Engineer: The target is a TIGR03067 domain-containing protein from Planctomycetota.

Target sequence: MHRLICVLLLAGACLAAQPSEEAVKKELKLFQGKWEAVAAQGFDGKAPTAVELQLTMLIIEGEKFTMKTGSLDIKATFTVDPTKKPKHIDVFFGDGKDNVMRGIYEIKGDMRKSCFAEPGKDRPDKFRKEKGFMTMEWRQAK

Starting minibinder: MKYTDEEIKEIIKKFPFLQDALFTFYVAQHIPGPPTPEERKRLEEEFQEEMIEKVREILEKADQ

In silico complex, binder last:
Amino acid sequence: MHRLICVLLLAGACLAAQPSEEAVKKELKLFQGKWEAVAAQGFDGKAPTAVELQLTMLIIEGEKFTMKTGSLDIKATFTVDPTKKPKHIDVFFGDGKDNVMRGIYEIKGDMRKSCFAEPGKDRPDKFRKEKGFMTMEWRQAK
Amino acid sequence: MKYTDEEIKEIIKKFPFLQDALFTFYVAQHIPGPPTPEERKRLEEEFQEEMIEKVREILEKADQ
Repeated sequence: MHRLICVLLLAGACLAAQPSEEAVKKELKLFQGKWEAVAAQGFDGKAPTAVELQLTMLIIEGEKFTMKTGSLDIKATFTVDPTKKPKHIDVFFGDGKDNVMRGIYEIKGDMRKSCFAEPGKDRPDKFRKEKGFMTMEWRQAK
Repeated sequence: MKYTDEEIKEIIKKFPFLQDALFTFYVAQHIPGPPTPEERKRLEEEFQEEMIEKVREILEKADQ
């Protein structure tokens, strides 16, 4: 009896470790559309100029994003896990699973912020404005 | 009108945040995981050359 209860608890814990497809799809709806850059800090600890912020827009369609910087486009795909605290986001720049920026994010209304480690490095456990992490703050455009 | 490499480098210097971000993404597109110091230096040189050519193309297209 005690062992059966332990097995059921372990099975429940395993199921709770992965986000449902429904939870992910619901969360992705909050990402959709155009986002204007409000603030940022690069991996080198430096912030963009006002012109750099003005030139930067993010377009999100499904699990694909396109960062536009004037006439330059950078495309990537991303996944989220909204069941984590803070919520997890991974950005993939290629087909390999090891070519990923691991980060955290928060969405409040029309504002979204994120914090990423460098590609291949461990995910940050909290928002950090320091060297080795990239922070971005976006406002949803109308 | 043609733009020299030096002129284009001066333009690129005005966008230090974007240059750093774009280089990081470039590295992620070309190798798995963190680069060695030797790989980073090689990739920095390749990226700088590609950025100069890309910016030249944009400027020359805009002039037409």

Analyst: All structures and binding outcomes here are computed predictions, not measurements.

Engineer: The first mutant is D20Y. Binder Asp20, in helix 2, sits near the like-charged target Asp44. Is the substitution likely to make the binder stickier?

Analyst: No, likely less sticky than the starting design, which remains the baseline. Tyrosine removes the charge repulsion, but the complex cannot be placed reliably, so there are no contacts to explain the loss.

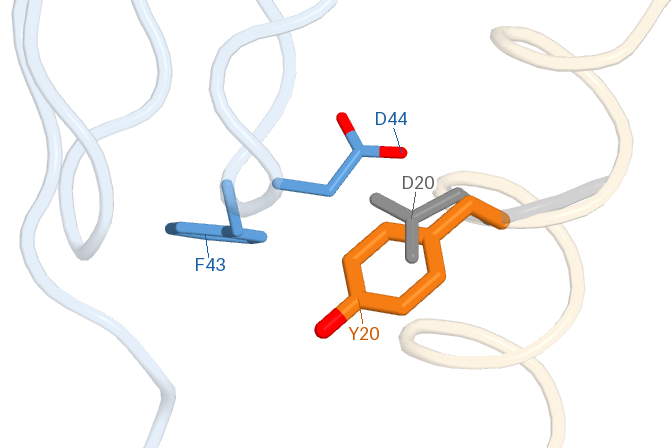
D20Y beside target Phe43 and Asp44, with the old side chain gray, the new one orange and target residues blue. Only one of the repeated predictions is pictured each time, with dashes for its possible hydrogen bonds; some don't hold up in repeat predictions, and the text doesn't count them.

Engineer: Binder Ala28, also in helix 2, rests against target Phe93 and Pro119, and its backbone hydrogen-bonds to Asn99. Summarise the binding consequence of A28S.

Analyst: Reduced binding is predicted. The binding arrangement is again uncertain, so I can only guess that a hydroxyl suits those nonpolar neighbours poorly.

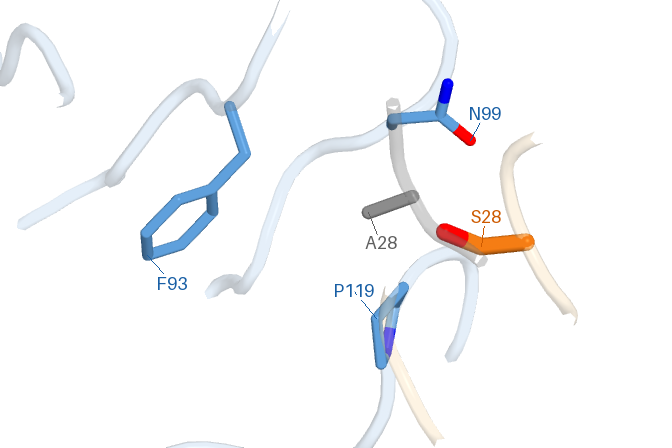
A28S with target Phe93, Asn99 and Pro119.

Engineer: Next door, binder Gln29 touches target Phe93. Does Q29M lose or gain affinity?

Analyst: It gains a great deal of predicted affinity and becomes the baseline. Met29 reaches target Ile74 as well as Phe93. Binder Leu22 also meets target Thr69, and binder Ile31 forms a backbone hydrogen bond to target Asn99. A flexible, nonpolar chain plausibly fits this greasy patch well in the current pose.

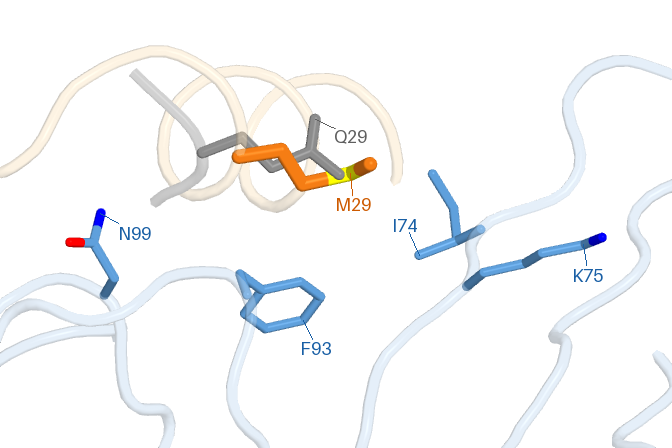
Q29M with target Ile74, Lys75, Phe93 and Asn99.

Engineer: Binder Leu18, in helix 2, lies against target Glu52 and Thr69, with a backbone hydrogen bond to Glu52. Binder Asp20 is still near target Asp44. Explain whether L18H+D20E gains or loses affinity.

Analyst: It gains predicted affinity, and both substitutions are carried forward. His18 keeps leucine's contacts and adds hydrogen bonds to target Thr56 and the Glu52 backbone. Glu20 touches Asp44 despite their like charges, while binder Phe15 loses target Leu55. Histidine's polar ring seems suited to these neighbours, but this mutant cannot divide the credit.

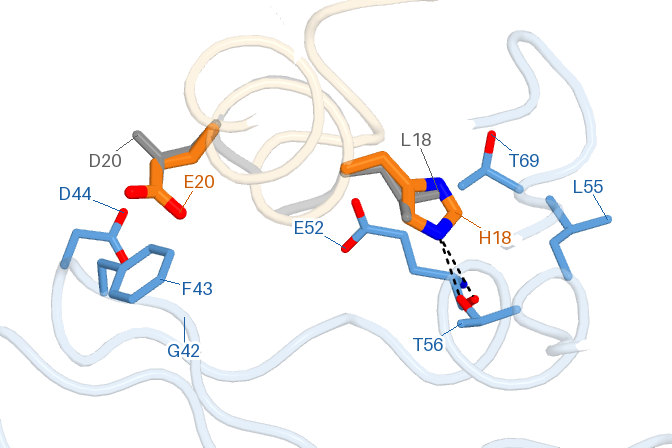
L18H+D20E with target Asp44, Glu52, Thr56 and Thr69.

Engineer: Binder Leu22, in helix 2, contacts target Thr69 and Ile74. Is L22M likely to make the binder stickier?

Analyst: No, likely far less sticky. Met22 keeps Ile74 but trades Thr69 for Leu72. Binder Phe47 and Glu50 lose target Leu72, and binder Met29 loses target Ile74. The longer chain may displace its neighbours from that hydrophobic surface.

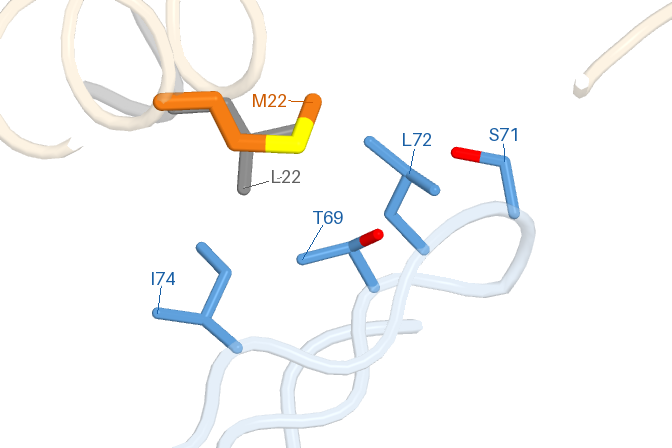
L22M with target Thr69, Leu72 and Ile74.

Engineer: Binder Ile31, in a loop, has a backbone hydrogen bond to target Asn99. What is the binding consequence of I31V?

Analyst: Predicted binding is essentially unaltered, so the baseline keeps isoleucine. Valine makes the same bond, presumably because a main-chain contact cares little about losing a side-chain carbon.

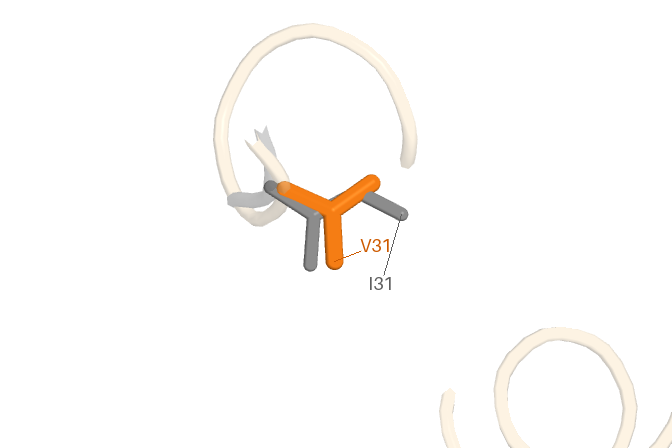
I31V, with no target residue close enough to draw.

Engineer: Binder Lys14, in helix 1, only grazes target Thr49 and Glu52. Does K14E lose or gain affinity?

Analyst: It loses predicted affinity. Glu14 is just as peripheral. Elsewhere, binder Leu22 replaces binder Phe47 against target Leu72, and binder Gly33 gains a backbone hydrogen bond to target Asn99. These changes offer no clear explanation, though a negative charge near Glu52 may be unfavorable.

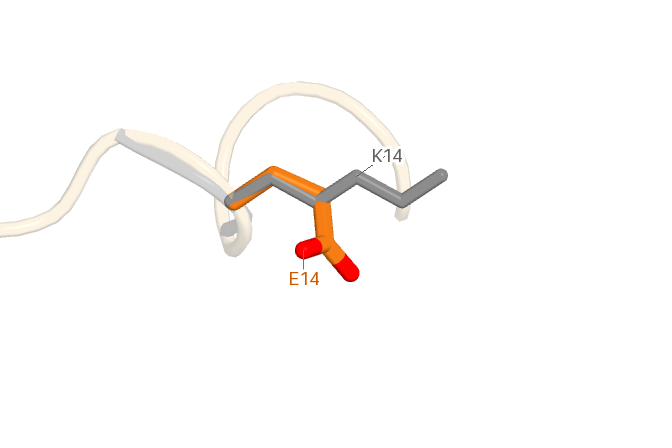
K14E, with no target residue near enough to show.

Engineer: Binder Phe17, in helix 2, sits against target Ala40, Gln41, Gly42 and Pro48, and its backbone bonds to Glu52. Binder Glu20 touches target Asp44. Explain how F17N+E20Y affects affinity.

Analyst: Predicted affinity falls sharply, and no dependable complex emerges. Replacing a well-seated aromatic ring with a small amide could remove an anchor. However, tyrosine at position 20 also does poorly in the starting design, so either substitution could contribute.

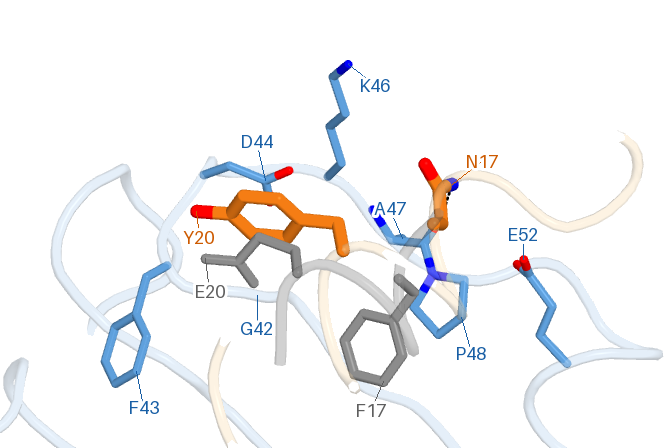
F17N+E20Y with target Gly42, Asp44, Pro48 and Glu52.

Engineer: Binder Met29 contacts target Ile74 and Phe93. Is M29L likely to make the binder stickier?

Analyst: No, likely much less sticky. Leu29 leaves both and merely brushes target Gly94. Binder Leu22, Thr24 and Phe25 lose target Thr69, Phe43 and Met101, respectively, although binder Phe17 and Glu20 pick up contacts. Being hydrophobic seems insufficient here, and branched leucine may lack the necessary reach.

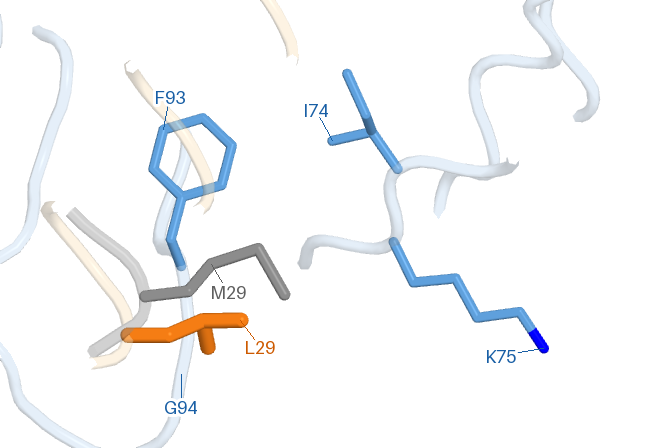
M29L with target Ile74, Phe93 and Gly94.

Engineer: Binder His18 hydrogen-bonds to target Glu52 and Thr56, while binder Glu20 lies against target Asp44. Summarise the consequence of H18L+E20N.

Analyst: Weaker binding is expected. Leu18 retains its backbone bond and its contacts with target Glu52 and Thr69, but loses histidine's extra hydrogen bonds. Asn20 hardly reaches Asp44, and binder Ile31 loses its bond to target Asn99. Removing the like charge evidently fails to compensate, though the substitutions' effects cannot be separated.

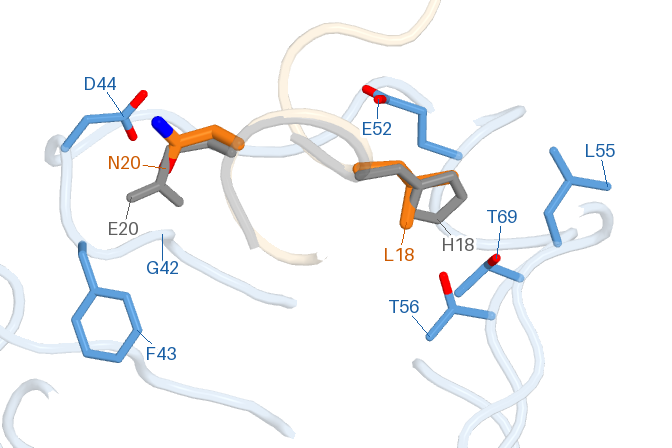
H18L+E20N with target Asp44, Glu52, Thr56 and Thr69.

Engineer: Binder Glu53, in helix 3, has no lasting contact with the target. Does E53P lose or gain affinity?

Analyst: It gains predicted affinity and becomes the baseline. Pro53 has no lasting contact either, but the binder shifts on the target. Binder Pro16 gains target Lys46 and Thr49, and binder Phe17 gains target Met136. Binder Leu22 leaves target Thr69 and Ile74, and binder His18 loses its bond to the target Glu52 backbone. Proline tends to bend or break helices, so it may act indirectly by reshaping helix 3.

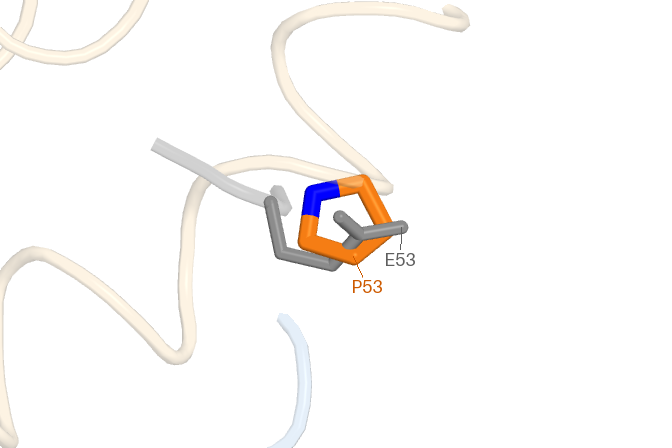
E53P, with the old binder laid onto the new pose and no target residue close enough to draw.

Engineer: Binder Pro16, in the loop before helix 2, now touches target Lys46, Thr49 and Glu52. Explain whether P16R gains or loses affinity.

Analyst: It loses heavily in predicted affinity. Arg16 forms a salt bridge with target Asp44, but approaches the positive Lys46 and gives up proline's snug contacts. Binder His18 also loses its bond to target Thr56. Proline's compact, rigid ring probably serves this loop better than an added ion pair.

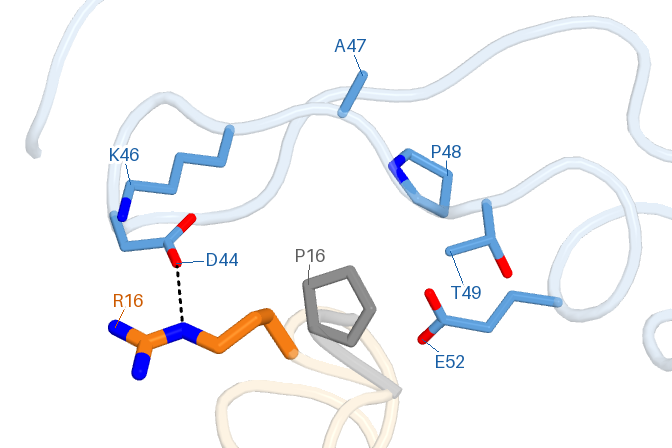
P16R with target Asp44, Lys46, Thr49 and Glu52.

Engineer: Binder His18 now hydrogen-bonds to target Glu52, Thr56 and Thr69 and touches Leu55. Binder Glu46, in helix 3, has no persistent target contact. Is H18L+E46L likely to make the binder stickier?

Analyst: No, likely far less sticky. Leu18 loses Leu55 and the side-chain hydrogen bonds, while Leu46 finds no steady partner. Binder Glu50 and Met51 also lose target Ser71 and Leu55, respectively. The contacts cast suspicion on position 18, but the pair cannot establish that.

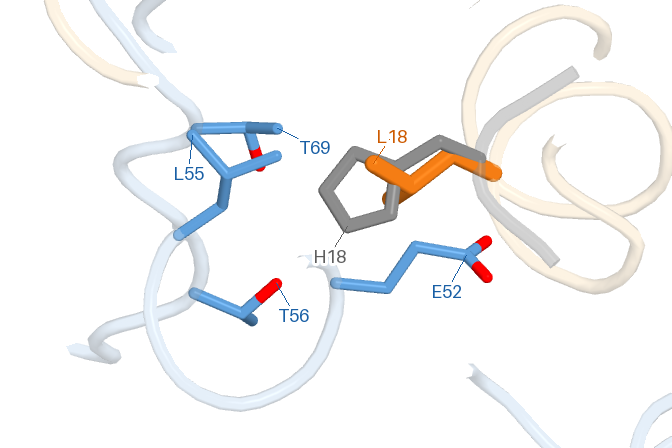
The H18L substitution with target Glu52, Leu55, Thr56 and Thr69.

Engineer: Binder Phe15, in the loop, rests on target Val51 and Glu52, and binder Met29 now touches only target Ile74. Summarise the consequence of F15Y+M29L.

Analyst: Greatly reduced binding is predicted. Tyr15 keeps only Glu52, and Leu29 just skims target Gly94. The binder moves, with its Pro16 losing target Lys46 and Thr49 and its Phe17 losing target Gln41. M29L is already costly alone in an earlier baseline, so tyrosine's share is unclear.

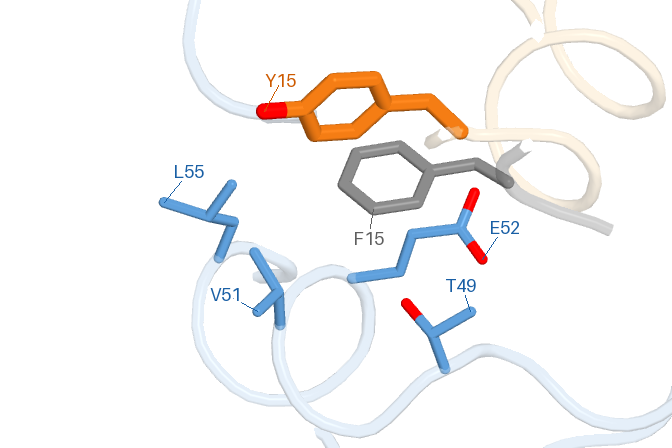
The F15Y substitution with target Val51, Glu52 and Leu55.

Engineer: Take H18L alone, at the binder histidine that bonds to target Glu52, Thr56 and Thr69. Does it lose or gain affinity?

Analyst: It loses much predicted affinity, and this time histidine's contribution is isolated. Leu18 still touches Glu52 and Thr69 and keeps the backbone bond, but its side chain cannot hydrogen-bond. The helix 3 losses seen with H18L+E46L recur, so they do not require E46L. Histidine probably both satisfies the polar site and helps position the binder.

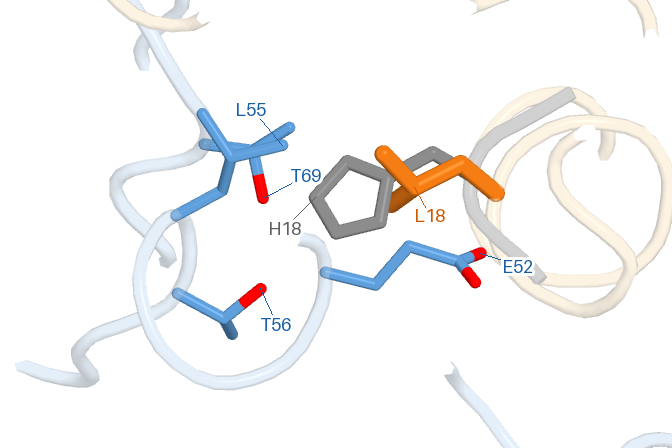
H18L with target Glu52, Leu55, Thr56 and Thr69.

Engineer: Binder Ile58, in helix 3, nestles against target Val51, Gln54 and Leu55. Explain what I58L does to affinity.

Analyst: Predicted affinity drops steeply. Leu58 retains only Leu55. Binder His18, Glu50 and Met51 lose their links to target Thr56, Ser71 and Leu55, respectively. Leucine has the same atoms but branches farther from the backbone, which suggests that exact shape matters against this target helix.

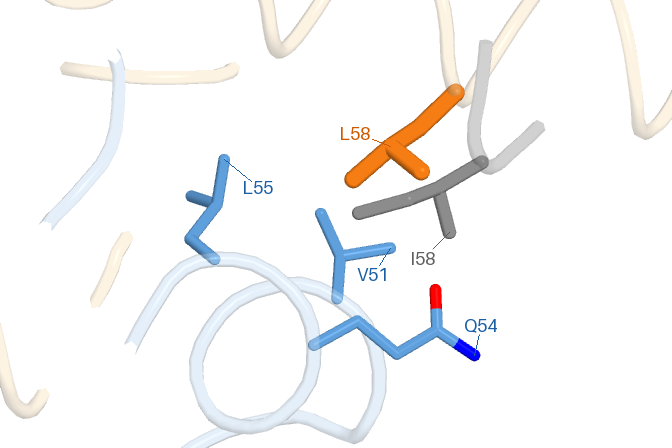
I58L with target Val51, Gln54 and Leu55.

Engineer: Binder Phe25, in helix 2, contacts target Phe93, Met101 and Met134, while binder Met29 contacts target Ile74. Is F25E+M29L likely to make the binder stickier?

Analyst: No, likely far less sticky. The pose changes, leaving Glu25 against target Ile74 and Phe93, away from both methionines, and Leu29 against Phe93. Binder His18 loses a hydrogen bond to target Glu52. A charge on this hydrophobic surface is probably costly, but M29L could account for the loss too.

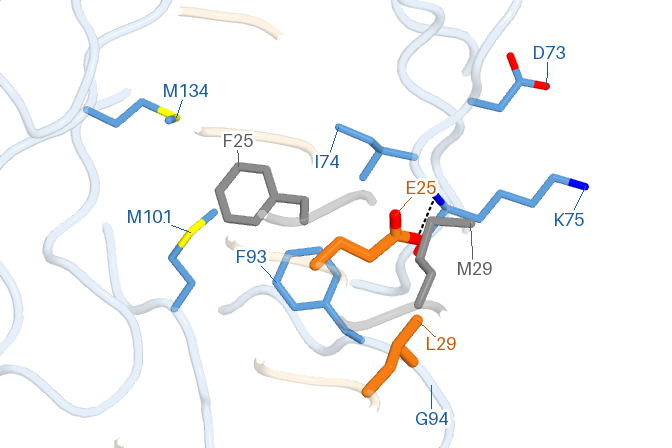
F25E+M29L with target Ile74, Phe93, Met101 and Met134.

Engineer: M29Q restores the original residue where binder Met29 touches target Ile74. What is the binding consequence?

Analyst: Predicted binding is about the same, and methionine stays. Gln29 hydrogen-bonds to the backbone of target Asp73 and Lys75, and binder Glu50 gains a backbone bond to target Ser71. In the shifted pose, these bonds may offset the lost nonpolar contact. Methionine's earlier advantage therefore seems to depend on context.

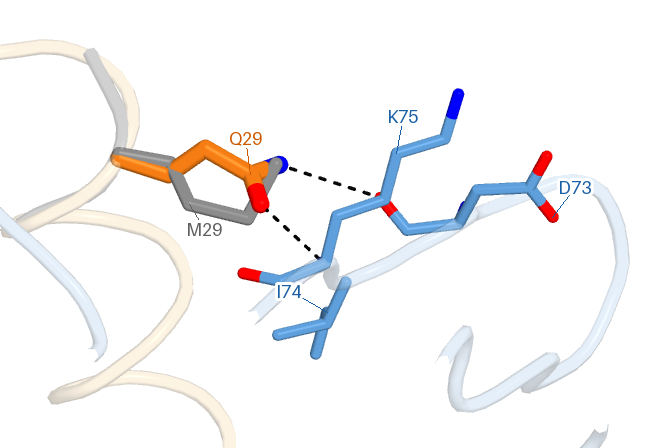
M29Q with target Asp73, Ile74 and Lys75.

Engineer: Which design is best overall?

Analyst: The one carrying L18H+D20E+Q29M+E53P. It is predicted to bind far better than the starting design, with a confidently modelled interface.

Final sequence: MKYTDEEIKEIIKKFPFHQEALFTFYVAMHIPGPPTPEERKRLEEEFQEEMIPKVREILEKADQ

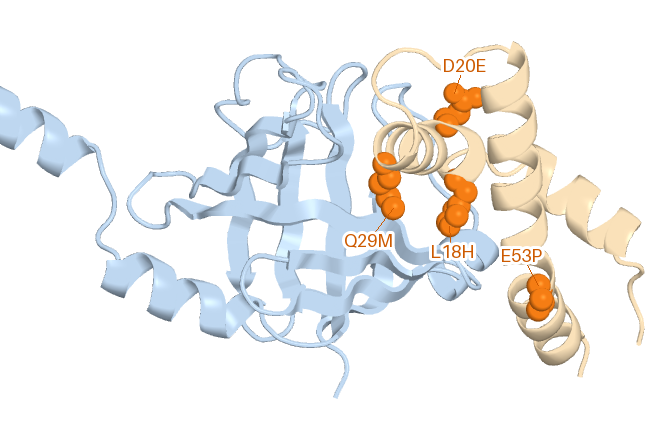
The final complex, with the target pale blue, the binder pale orange and side chains that differ from the start as orange spheres.

Engineer: What does this target want from a binder?

Analyst: The predictions favor a polar anchor surrounded by closely fitted nonpolar side chains. Binder His18 supplies hydrogen bonds to target Glu52, Thr56 and Thr69. Binder Pro16 fits against target Lys46 and Thr49, and binder Ile58 against the helix bearing target Val51, Gln54 and Leu55. Aromatic binder Phe17 covers the surface around target Ala40 and Pro48, and binder Phe25 meets target Phe93, Met101 and Met134, though neither ring is tested alone.

On the binder, the predictions also favor leucine over methionine at 22, alanine over serine at 28, and a long, unbranched side chain at 29, either methionine or, in the final pose, glutamine. Position 31 tolerates valine, glutamate at 20 is accepted despite target Asp44, and proline at 53 appears to help indirectly.

They disfavor leucine at binder positions 18, 29 and 58, arginine at 16, tyrosine at 20 and glutamate at 14. Similar size or an extra salt bridge is no guarantee of better predicted binding when the surrounding fit is disturbed.